Minibinder variants against an HTH marR-type domain-containing protein

The target is an HTH marR-type domain-containing protein.

Target sequence: MLVKQQAVRPAGLTVAQYAALLVLNDHPGVSAAELARRCRVTPQTMTTILRNLEAADLIVRVPHEVHRNVLETRLTEAGRAAFEVADERASAVERRLADEFSAEERETLRALLARCSKVLTEQA

Starting binder sequence: SLSADDRLAILAVEARIDAADAESPEEREALQAYYFARLERVEERSKNAKTVREILDIVFGVPDD

Here is the predicted structure of the unmutated complex.
Amino acid sequence: MLVKQQAVRPAGLTVAQYAALLVLNDHPGVSAAELARRCRVTPQTMTTILRNLEAADLIVRVPHEVHRNVLETRLTEAGRAAFEVADERASAVERRLADEFSAEERETLRALLARCSKVLTEQA
Amino acid sequence: SLSADDRLAILAVEARIDAADAESPEEREALQAYYFARLERVEERSKNAKTVREILDIVFGVPDD
């Protein structure tokens, strides 16, 4: 938790806010319900995240052109800039962690993941 | 550079460590959002992405409703 918070805090974001912006960067125009589903958080949690992002002018919420009772969510220019700063820092954490493993150790991790997959997909 | 499967394996390990270290329900939910969002970035074409999604569900205690 602390390492993730330290990575995104210089962009002015909480960890939860960064997660929402990441999904919006890859899927612009999605609804709050879809964001909550993709992040596996409650709708109430996502509503709070989006309200705070909107108050900070990092997103805009606009009615869907066809289904006007649905709000589309998109990054502003400021939201994209904040996301890019945070994402570079979060990705650097991931890279540093990966660099602690040799190619052989990463292959072992992949093999172990494949064994987990076999068990989880067998269902029997 | 890192393959998609390497990124998935690292993500799963990282999530397990962070989930064990989380001290509040609020921290856990933030980490949930973080890891599921980063998993979305990795291409769905890998069957290991589905496995990591199930691992994250277990790690964060998210029932699959």
């Amino acid at each position: 938790m602390l390492v993730k918070q330290q990575a995104v805090r210089p962009a002015g974001l909480t960890v939860a806010q960064y997660a929402a912006l990441l999904v919006l960067n890859d899927h612009p125009g999605v609804s709050a319900a879809e964001l909550a589903r993709r992040c596996r958080v409650t709708p109430q949690t996502m509503t709070t995240i989006l309200r705070n992002l909107e108050a900070a002018d990092l997103i805009v919420r606009v009615p869907h052109e066809v289904h006007r009772n649905v709000l589309e969510t998109r990054l502003t220019e400021a939201g994209r800039a904040a996301f890019e700063v945070a994402d570079e820092r979060a990705s650097a954490v991931e890279r540093r962690l990966a660099d602690e493993f040799s190619a052989e150790e990463r292959e072992t991790l992949r093999a172990l993941l494949a064994r987990c997959s076999k068990v989880l997909t067998e269902q029997a | 550079s890192l393959s998609a499967d390497d990124r998935l394996a690292i993500l799963a390990v990282e999530a397990r460590i962070d989930a064990a270290d989380a001290e509040s329900p609020e921290e856990r939910e933030a980490l949930q959002a973080y890891y599921f969002a980063r998993l979305e970035r990795v291409e769905e074409r890998s069957k290991n992405a589905k496995t990591v999604r199930e691992i994250l569900d277990i790690v964060f205690g998210v029932p699959d409703d």

All structures and binding effects here are computed predictions, not experimental measurements.

1. Q: Val13, in the binder's first helix, rests against target Leu109, while loop residue Val62 grazes target Arg40. What happens with aspartate in place of Val13 and glutamine in place of Val62? A: Predicted binding is about the same, so the starting design remains the parent sequence. Asp13 leaves Leu109 and only brushes target Phe101, and Gln62 has no lasting partner. Neither valine seems essential.

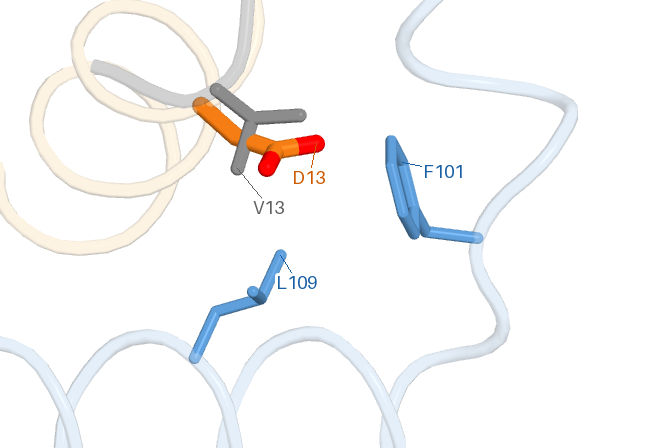
Aspartate in place of binder Val13, with the old side chain gray, the new one orange, and target Phe101 and Leu109 blue. Throughout, dashed lines are the polar contacts of just the one model drawn; the discussion ignores those that don't recur across predictions.

2. Q: Asn48, in the binder's third helix, makes no consistent contact with the target. What does methionine in place of Asn48 do? A: This candidate is predicted to bind more tightly and becomes the parent sequence. Met48 lies against target Arg110, and binder Tyr34 gains contact with target Ala90. Methionine's long, flexible, nonpolar side chain probably suits the hydrocarbon stretch of the arginine.

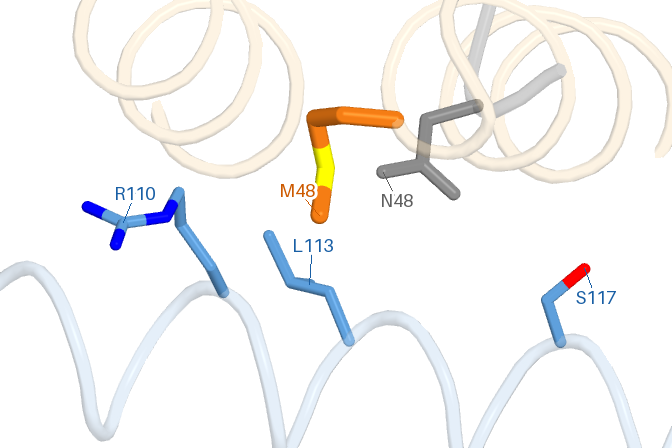
Methionine in place of binder Asn48, with target Arg110, Leu113 and Ser117.

3. Q: In the binder's second helix, Phe36 touches target Arg40, and Arg41 touches target Leu22 and forms a salt bridge with target Asp87. What follows from glutamine in place of Phe36 and glycine in place of Arg41? A: Modelled binding hardly changes, and the parent sequence stays. Gln36 meets target Cys39 and Arg40, while Gly41 only skims target Asp26. A new hydrogen bond from binder Glu40 to target His27 may help offset the lost salt bridge.

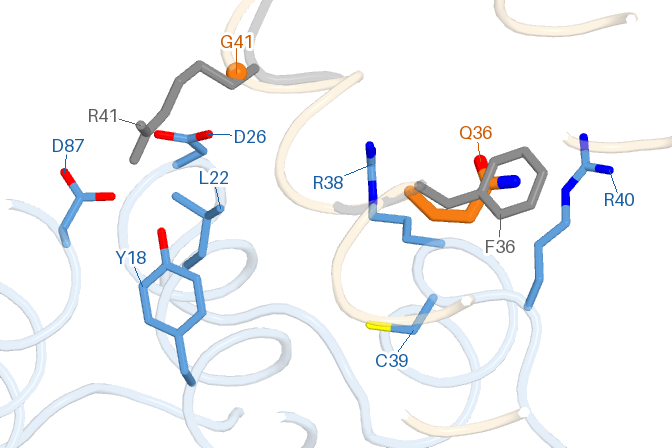
Glutamine and glycine in place of binder Phe36 and Arg41, with target residues including Leu22, Asp26, Cys39, Arg40 and Asp87.

4. Q: Ile10, in the binder's first helix, sits against target Leu97, Ala98 and Phe101. How does phenylalanine in place of Ile10 fare? A: It is predicted to bind about as tightly and is not kept. The ring retains those neighbours and also reaches target Arg106 and Leu109. Binder Tyr34 and Thr51, however, lose target Ala90 and Leu113 respectively, so gains and losses may cancel.

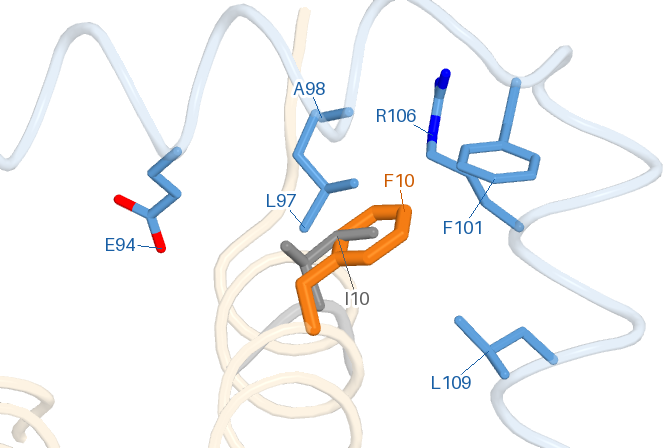
Phenylalanine in place of binder Ile10, with target Glu94, Leu97, Ala98, Phe101, Arg106 and Leu109.

5. Q: Binder Ile10 occupies that same nonpolar patch, and Asp18, further along the helix, hydrogen-bonds to the backbone of target Met1 and pairs with target Lys4. What about tyrosine in place of Ile10 and methionine in place of Asp18? A: The candidate is predicted to bind far more weakly and is set aside. Tyr10 spreads across the patch and hydrogen-bonds to the backbone of target Leu97, but Met18 merely brushes target Lys4 and Gln5. Losing the aspartate's polar links may be costly, though this pair cannot apportion the effect.

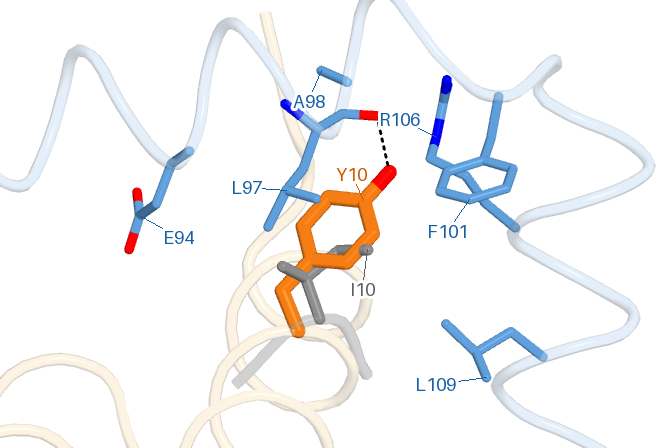
Tyrosine in place of binder Ile10, with target Glu94, Leu97, Ala98, Phe101, Arg106 and Leu109.

6. Q: Binder Ala12, in the first helix, touches target Leu113, and binder Tyr35, in the second, hydrogen-bonds to target Lys4. What comes of arginine in place of Ala12 and aspartate in place of Tyr35? A: Predicted binding is far weaker, and the parent sequence stands. The candidate cannot be placed reliably on the target, so its contacts are unknown. Arginine may crowd a small nonpolar site, or aspartate may be too short to replace tyrosine.

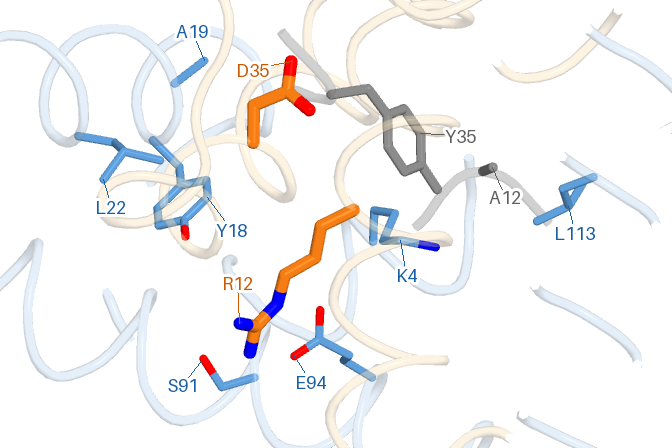
Arginine and aspartate in place of binder Ala12 and Tyr35, overlaid on the parent's pose, with target residues including Lys4 and Leu113.

7. Q: Asp6, in the binder's first helix, forms salt bridges with target Arg106 and Arg110. What is the effect of lysine in place of Asp6? A: This candidate is predicted to bind more weakly and is dropped. Lys6 has only a glancing contact with target Glu107, and binder Leu2 loses target Ala98 and Arg106. The likely cause is the removal of a negative charge that complements the arginines.

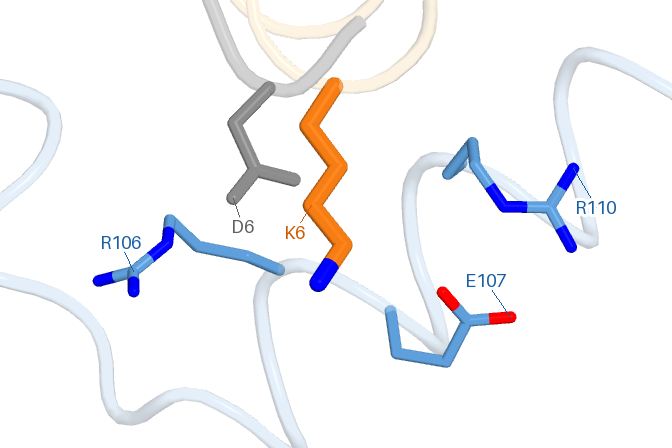
Lysine in place of binder Asp6, with target Arg106, Glu107 and Arg110.

8. Q: Neither Leu39, in the binder's second helix, nor Asp65, at its tail, holds a contact with the target. What happens with tyrosine in place of Leu39 and glutamine in place of Asp65? A: The binder is predicted to bind more tightly, and both mutations enter the parent sequence. Neither new residue engages the target, so direct contacts do not explain the gain. Elsewhere, binder Ala30, Met48 and Thr51 pick up target Ala16, Leu113 and Ala114 respectively, while binder Asp57 loses its salt bridge to target Arg40, suggesting a subtle change in seating.

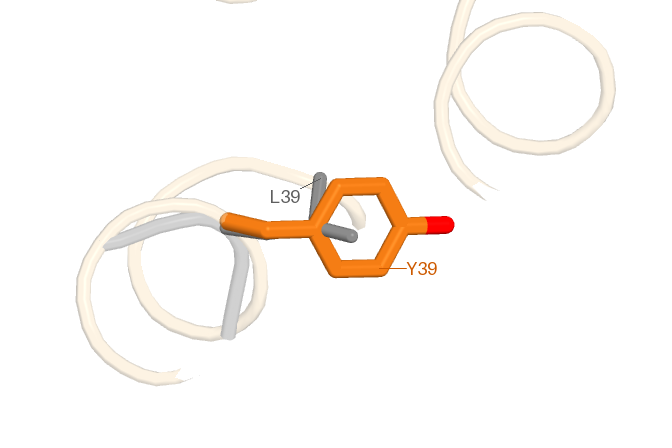
Tyrosine in place of binder Leu39, with no target residue near enough to draw.

9. Q: Binder Tyr39 has no regular target partner, while Met48 lies against target Arg110 and Leu113. How do lysine in place of Tyr39 and glutamine in place of Met48 fare? A: Weaker binding is predicted, so neither is kept. Neither new residue holds on to the target, and binder Thr51 loses target Leu113 and Ala114. Lost methionine packing is a plausible cause, consistent with candidate 2, although Lys39 may contribute.

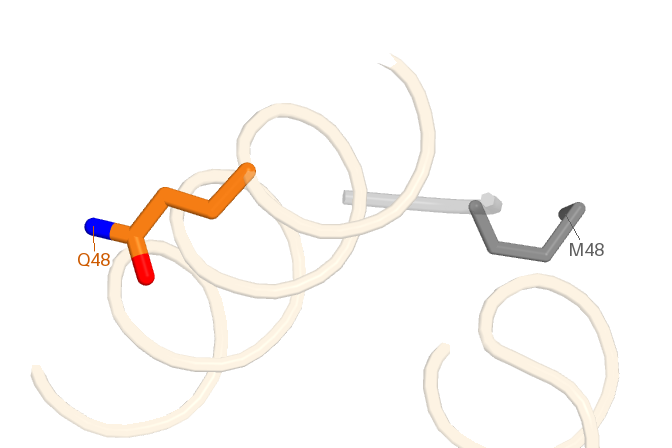
Glutamine in place of binder Met48, with the old binder overlaid on the new pose and no target residue near enough to draw.

10. Q: Leu2, in the binder's opening loop, touches target Ala98 and Arg106, and Ile55, in its third helix, touches target Leu113 and Ser117. What about phenylalanine in place of Leu2 and glycine in place of Ile55? A: The candidate is predicted to bind more weakly than the parent sequence, which stays. Phe2 retains only Ala98, and Gly55 loses touch with the target. Glycine removes a nonpolar side chain and may loosen the helix, but either mutation could be responsible.

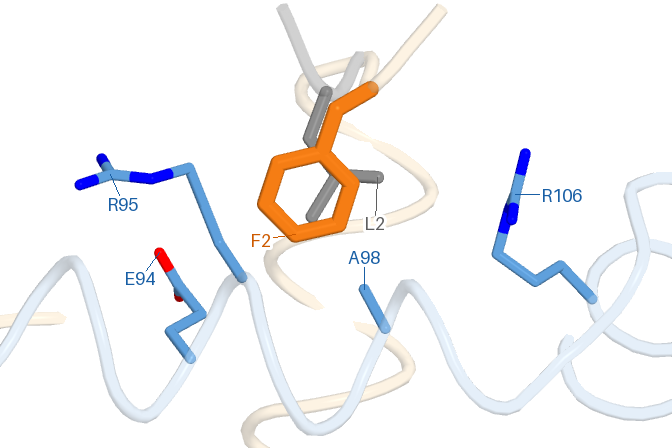
Phenylalanine in place of binder Leu2, with target Glu94, Arg95, Ala98 and Arg106.

11. Q: Tyr34, in the binder's second helix, lies among target Lys4, Val15, Tyr18 and Ala90. What does threonine in place of Tyr34 do? A: It is predicted to bind far more weakly and is discarded. Thr34 finds no lasting partner and the binder shifts position, separating its Glu14 from target Lys4 and its Asp18 from the backbone of target Met1. The large ring appears to seat the binder in a way that threonine cannot.

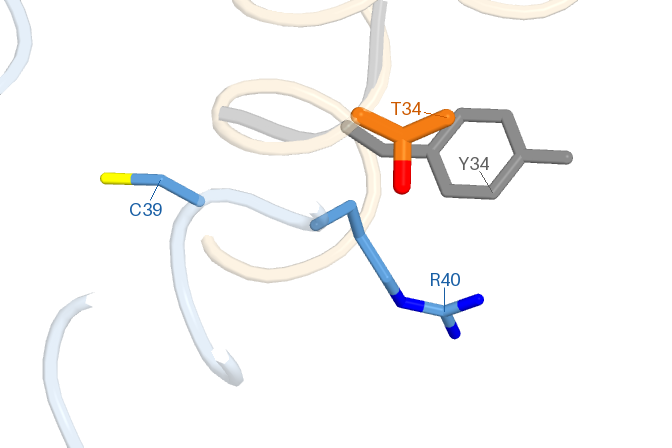
Threonine in place of binder Tyr34, with the old binder overlaid on the new pose and target Cys39 and Arg40 drawn.

12. Q: In the current parent sequence, binder Ile10 touches target Leu97 and Ala98. What does tyrosine in place of Ile10 do by itself? A: Binding is predicted to weaken, so isoleucine stays. Tyr10 adds target Phe101, Arg106 and Leu109 and a hydrogen bond to the backbone of target Leu97, while binder Tyr34 loses target Ala90. Since phenylalanine is tolerated in candidate 4, accommodating the hydroxyl may cost more than its hydrogen bond returns.

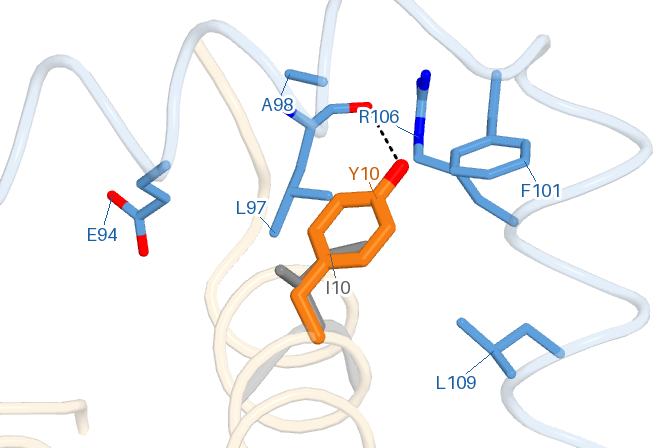
Tyrosine in place of binder Ile10, with target Glu94, Leu97, Ala98, Phe101, Arg106 and Leu109.

13. Q: Arg7, in the binder's first helix, lies along target Glu94 and forms a salt bridge with it. What follows from leucine in place of Arg7? A: Predicted binding is essentially unchanged, and the mutation is not adopted. Leu7 still touches Glu94 without the charge pairing, and binder Asp57 regains its salt bridge to target Arg40. The bridge at position 7 seems dispensable, or its loss is compensated.

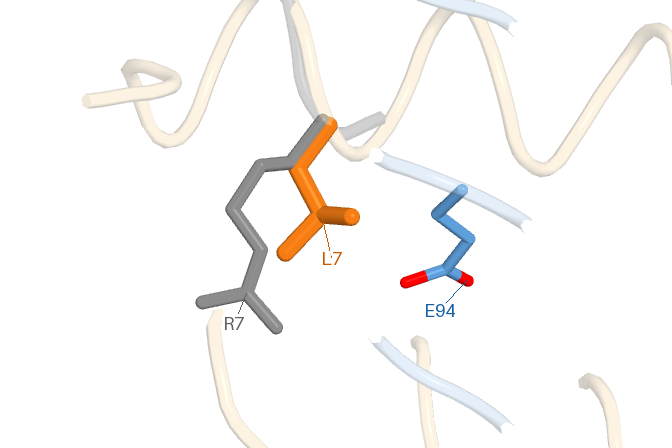
Leucine in place of binder Arg7, with target Glu94.

14. Q: Binder Ala33, in the second helix, touches target Cys39, and binder Thr51, in the third, touches target Leu113 and Ala114. What comes of glutamine in place of Ala33 and isoleucine in place of Thr51? A: This candidate is predicted to bind more weakly and is left behind. Ile51 keeps the same partners and Gln33 adds target Ala16 and Val41, but nearby binder Glu29, Ala30 and Gln32 lose contacts. Glutamine may crowd its neighbours, though its effect is not isolated.

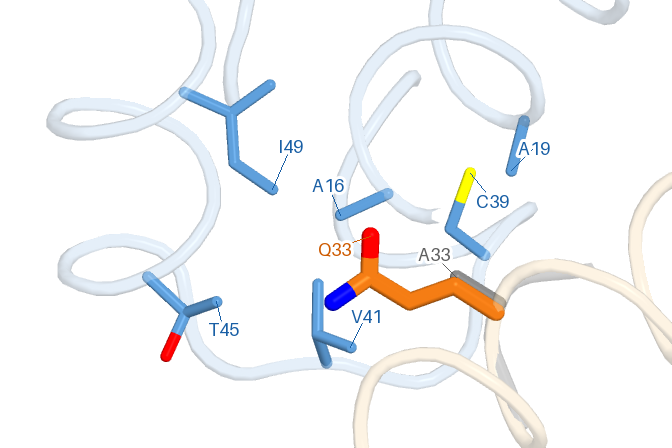
Glutamine in place of binder Ala33, with target residues including Ala16, Cys39 and Val41.

15. Q: Binder Asp6 still pairs with target Arg106 and Arg110. How does tyrosine in place of Asp6 fare? A: Far weaker binding is predicted, and aspartate stays. Tyr6 touches target Ala98 and Arg106 and hydrogen-bonds to the Ala98 backbone, but the salt bridges vanish and binder Leu2 loses its partners. Together with the lysine result, this suggests that the site favors a compact, negatively charged side chain.

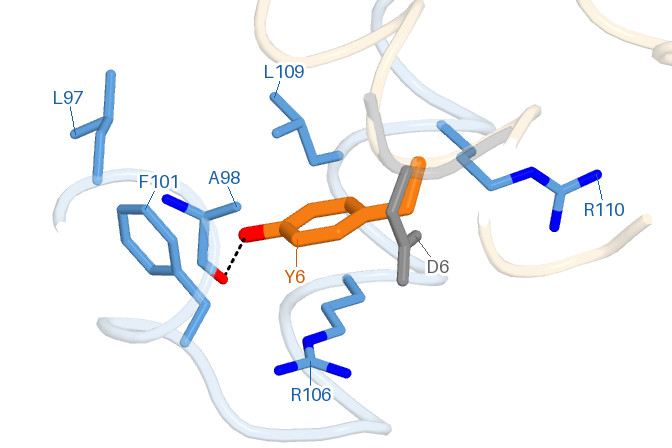
Tyrosine in place of binder Asp6, with target residues including Ala98, Arg106 and Arg110.

16. Q: Arg38, in the binder's second helix, hydrogen-bonds to target Tyr18, touches target Ala90 and pairs with target Asp87 and Glu94; binder Arg41 meets target Leu22 and Asp87. What happens with lysine in place of Arg38 and phenylalanine in place of Arg41? A: The candidate is predicted to bind more weakly, leaving the parent sequence unchanged. Lys38 keeps the polar links and touches Leu22 but loses Ala90, while Phe41 retains only Leu22. Because candidate 3 tolerates losing Arg41, its missing salt bridge seems an incomplete explanation; lysine's different shape or the ring's bulk may matter.

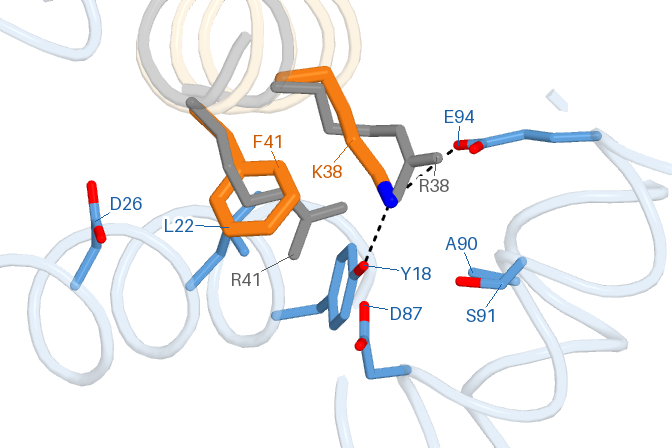
Lysine and phenylalanine in place of binder Arg38 and Arg41, with target residues including Tyr18, Leu22, Asp87, Ala90 and Glu94.

17. Q: Binder Asp21, in the first helix, has no settled target contact, while Glu54, in the third, hydrogen-bonds to target Ser117 and touches target Thr121. What about glutamine in place of Asp21 and asparagine in place of Glu54? A: Tighter binding is predicted, and this becomes the parent sequence. Gln21 remains unengaged and Asn54 keeps the same partners, while target Ser117 trades contact with binder Ile55 for binder Thr51. The contacts offer no clear explanation, though reduced negative charge may help.

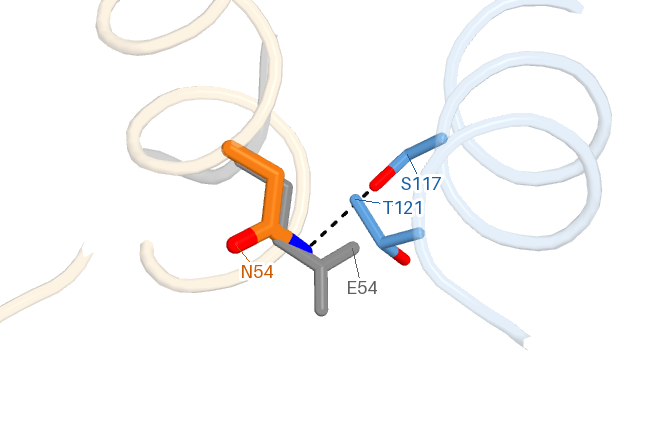
Asparagine in place of binder Glu54, with target Ser117 and Thr121.

18. Q: Asp57, in the binder's third helix, has no persistent target partner in this parent sequence. What does asparagine in place of Asp57 do? A: The candidate is predicted to bind more tightly, and the mutation is carried forward. Asn57 also lacks a partner. Binder Ile55 regains target Ser117, and binder Arg53 no longer sits close to the like-charged target Arg40, although binder Glu29 and Gln32 lose contacts. Eased repulsion is one possible, indirect reason.

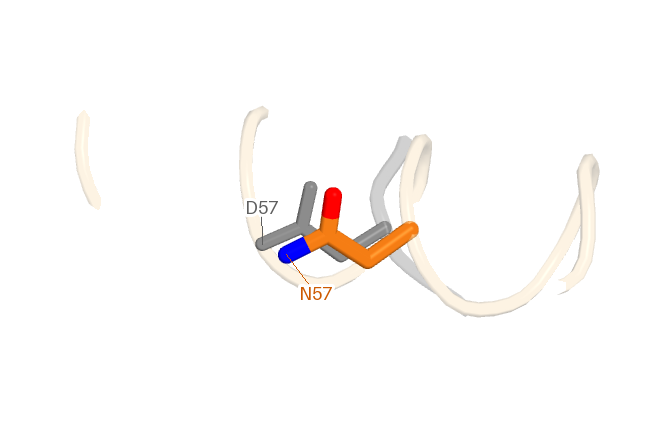
Asparagine in place of binder Asp57, with no target residue near enough to draw.

19. Q: Binder Glu27, in the second helix, touches target Met1, and binder Ile58, in the third, touches target Leu120. What follows from lysine in place of Glu27 and serine in place of Ile58? A: This candidate is predicted to bind far more weakly and is not kept. Both positions lose their partners, and binder Ala30, Tyr34 and Glu40 also give up contacts. The charge reversal, the lost nonpolar packing or both may be responsible.

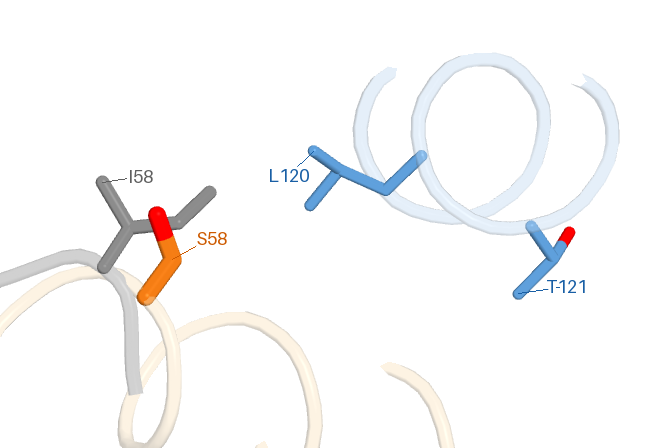
Serine in place of binder Ile58, with target Leu120 and Thr121.

The best design overall is candidate 18, which carries the new residues Gln21, Tyr39, Met48, Asn54, Asn57 and Gln65. It is predicted to bind far more tightly than the starting design, with a confidently modelled interface.

Final binder sequence: SLSADDRLAILAVEARIDAAQAESPEEREALQAYYFARYERVEERSKMAKTVRNILNIVFGVPDQ

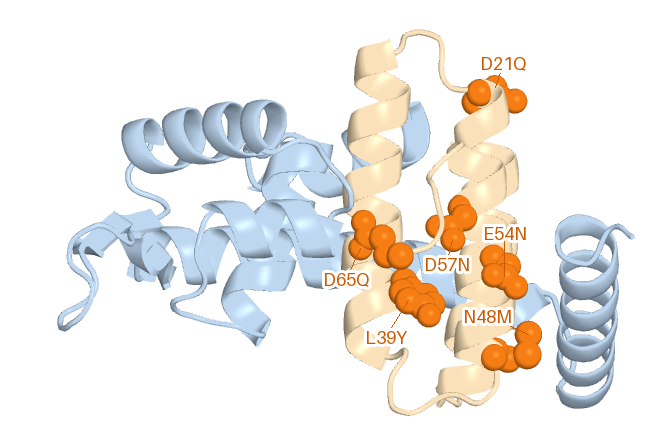
The whole final complex, with the target pale blue, the binder pale orange and the side chains that differ from the start as orange spheres.

What does this target want from a binder? The predictions most clearly favor aspartate at binder position 6, facing target Arg106 and Arg110, and a large ring such as tyrosine at position 34, among target Lys4, Val15, Tyr18 and Ala90. They also favor methionine at 48, against target Arg110 and Leu113, and a nonpolar isoleucine or phenylalanine at 10.

Paired mutations give less certain support for keeping small residues at binder positions 12 and 33, aliphatic ones at 2, 55 and 58, acids at 18 and 27, tyrosine at 35 and arginine at 38. A neutral amide is favored over an acid at 57, and possibly at 21, 54 and 65, while 7, 13, 36 and 62 tolerate the replacements tried. The predictions argue against removing the acid at 6, shrinking 34 or placing tyrosine at 10, and against assuming that a side chain helps simply because it touches more of the target.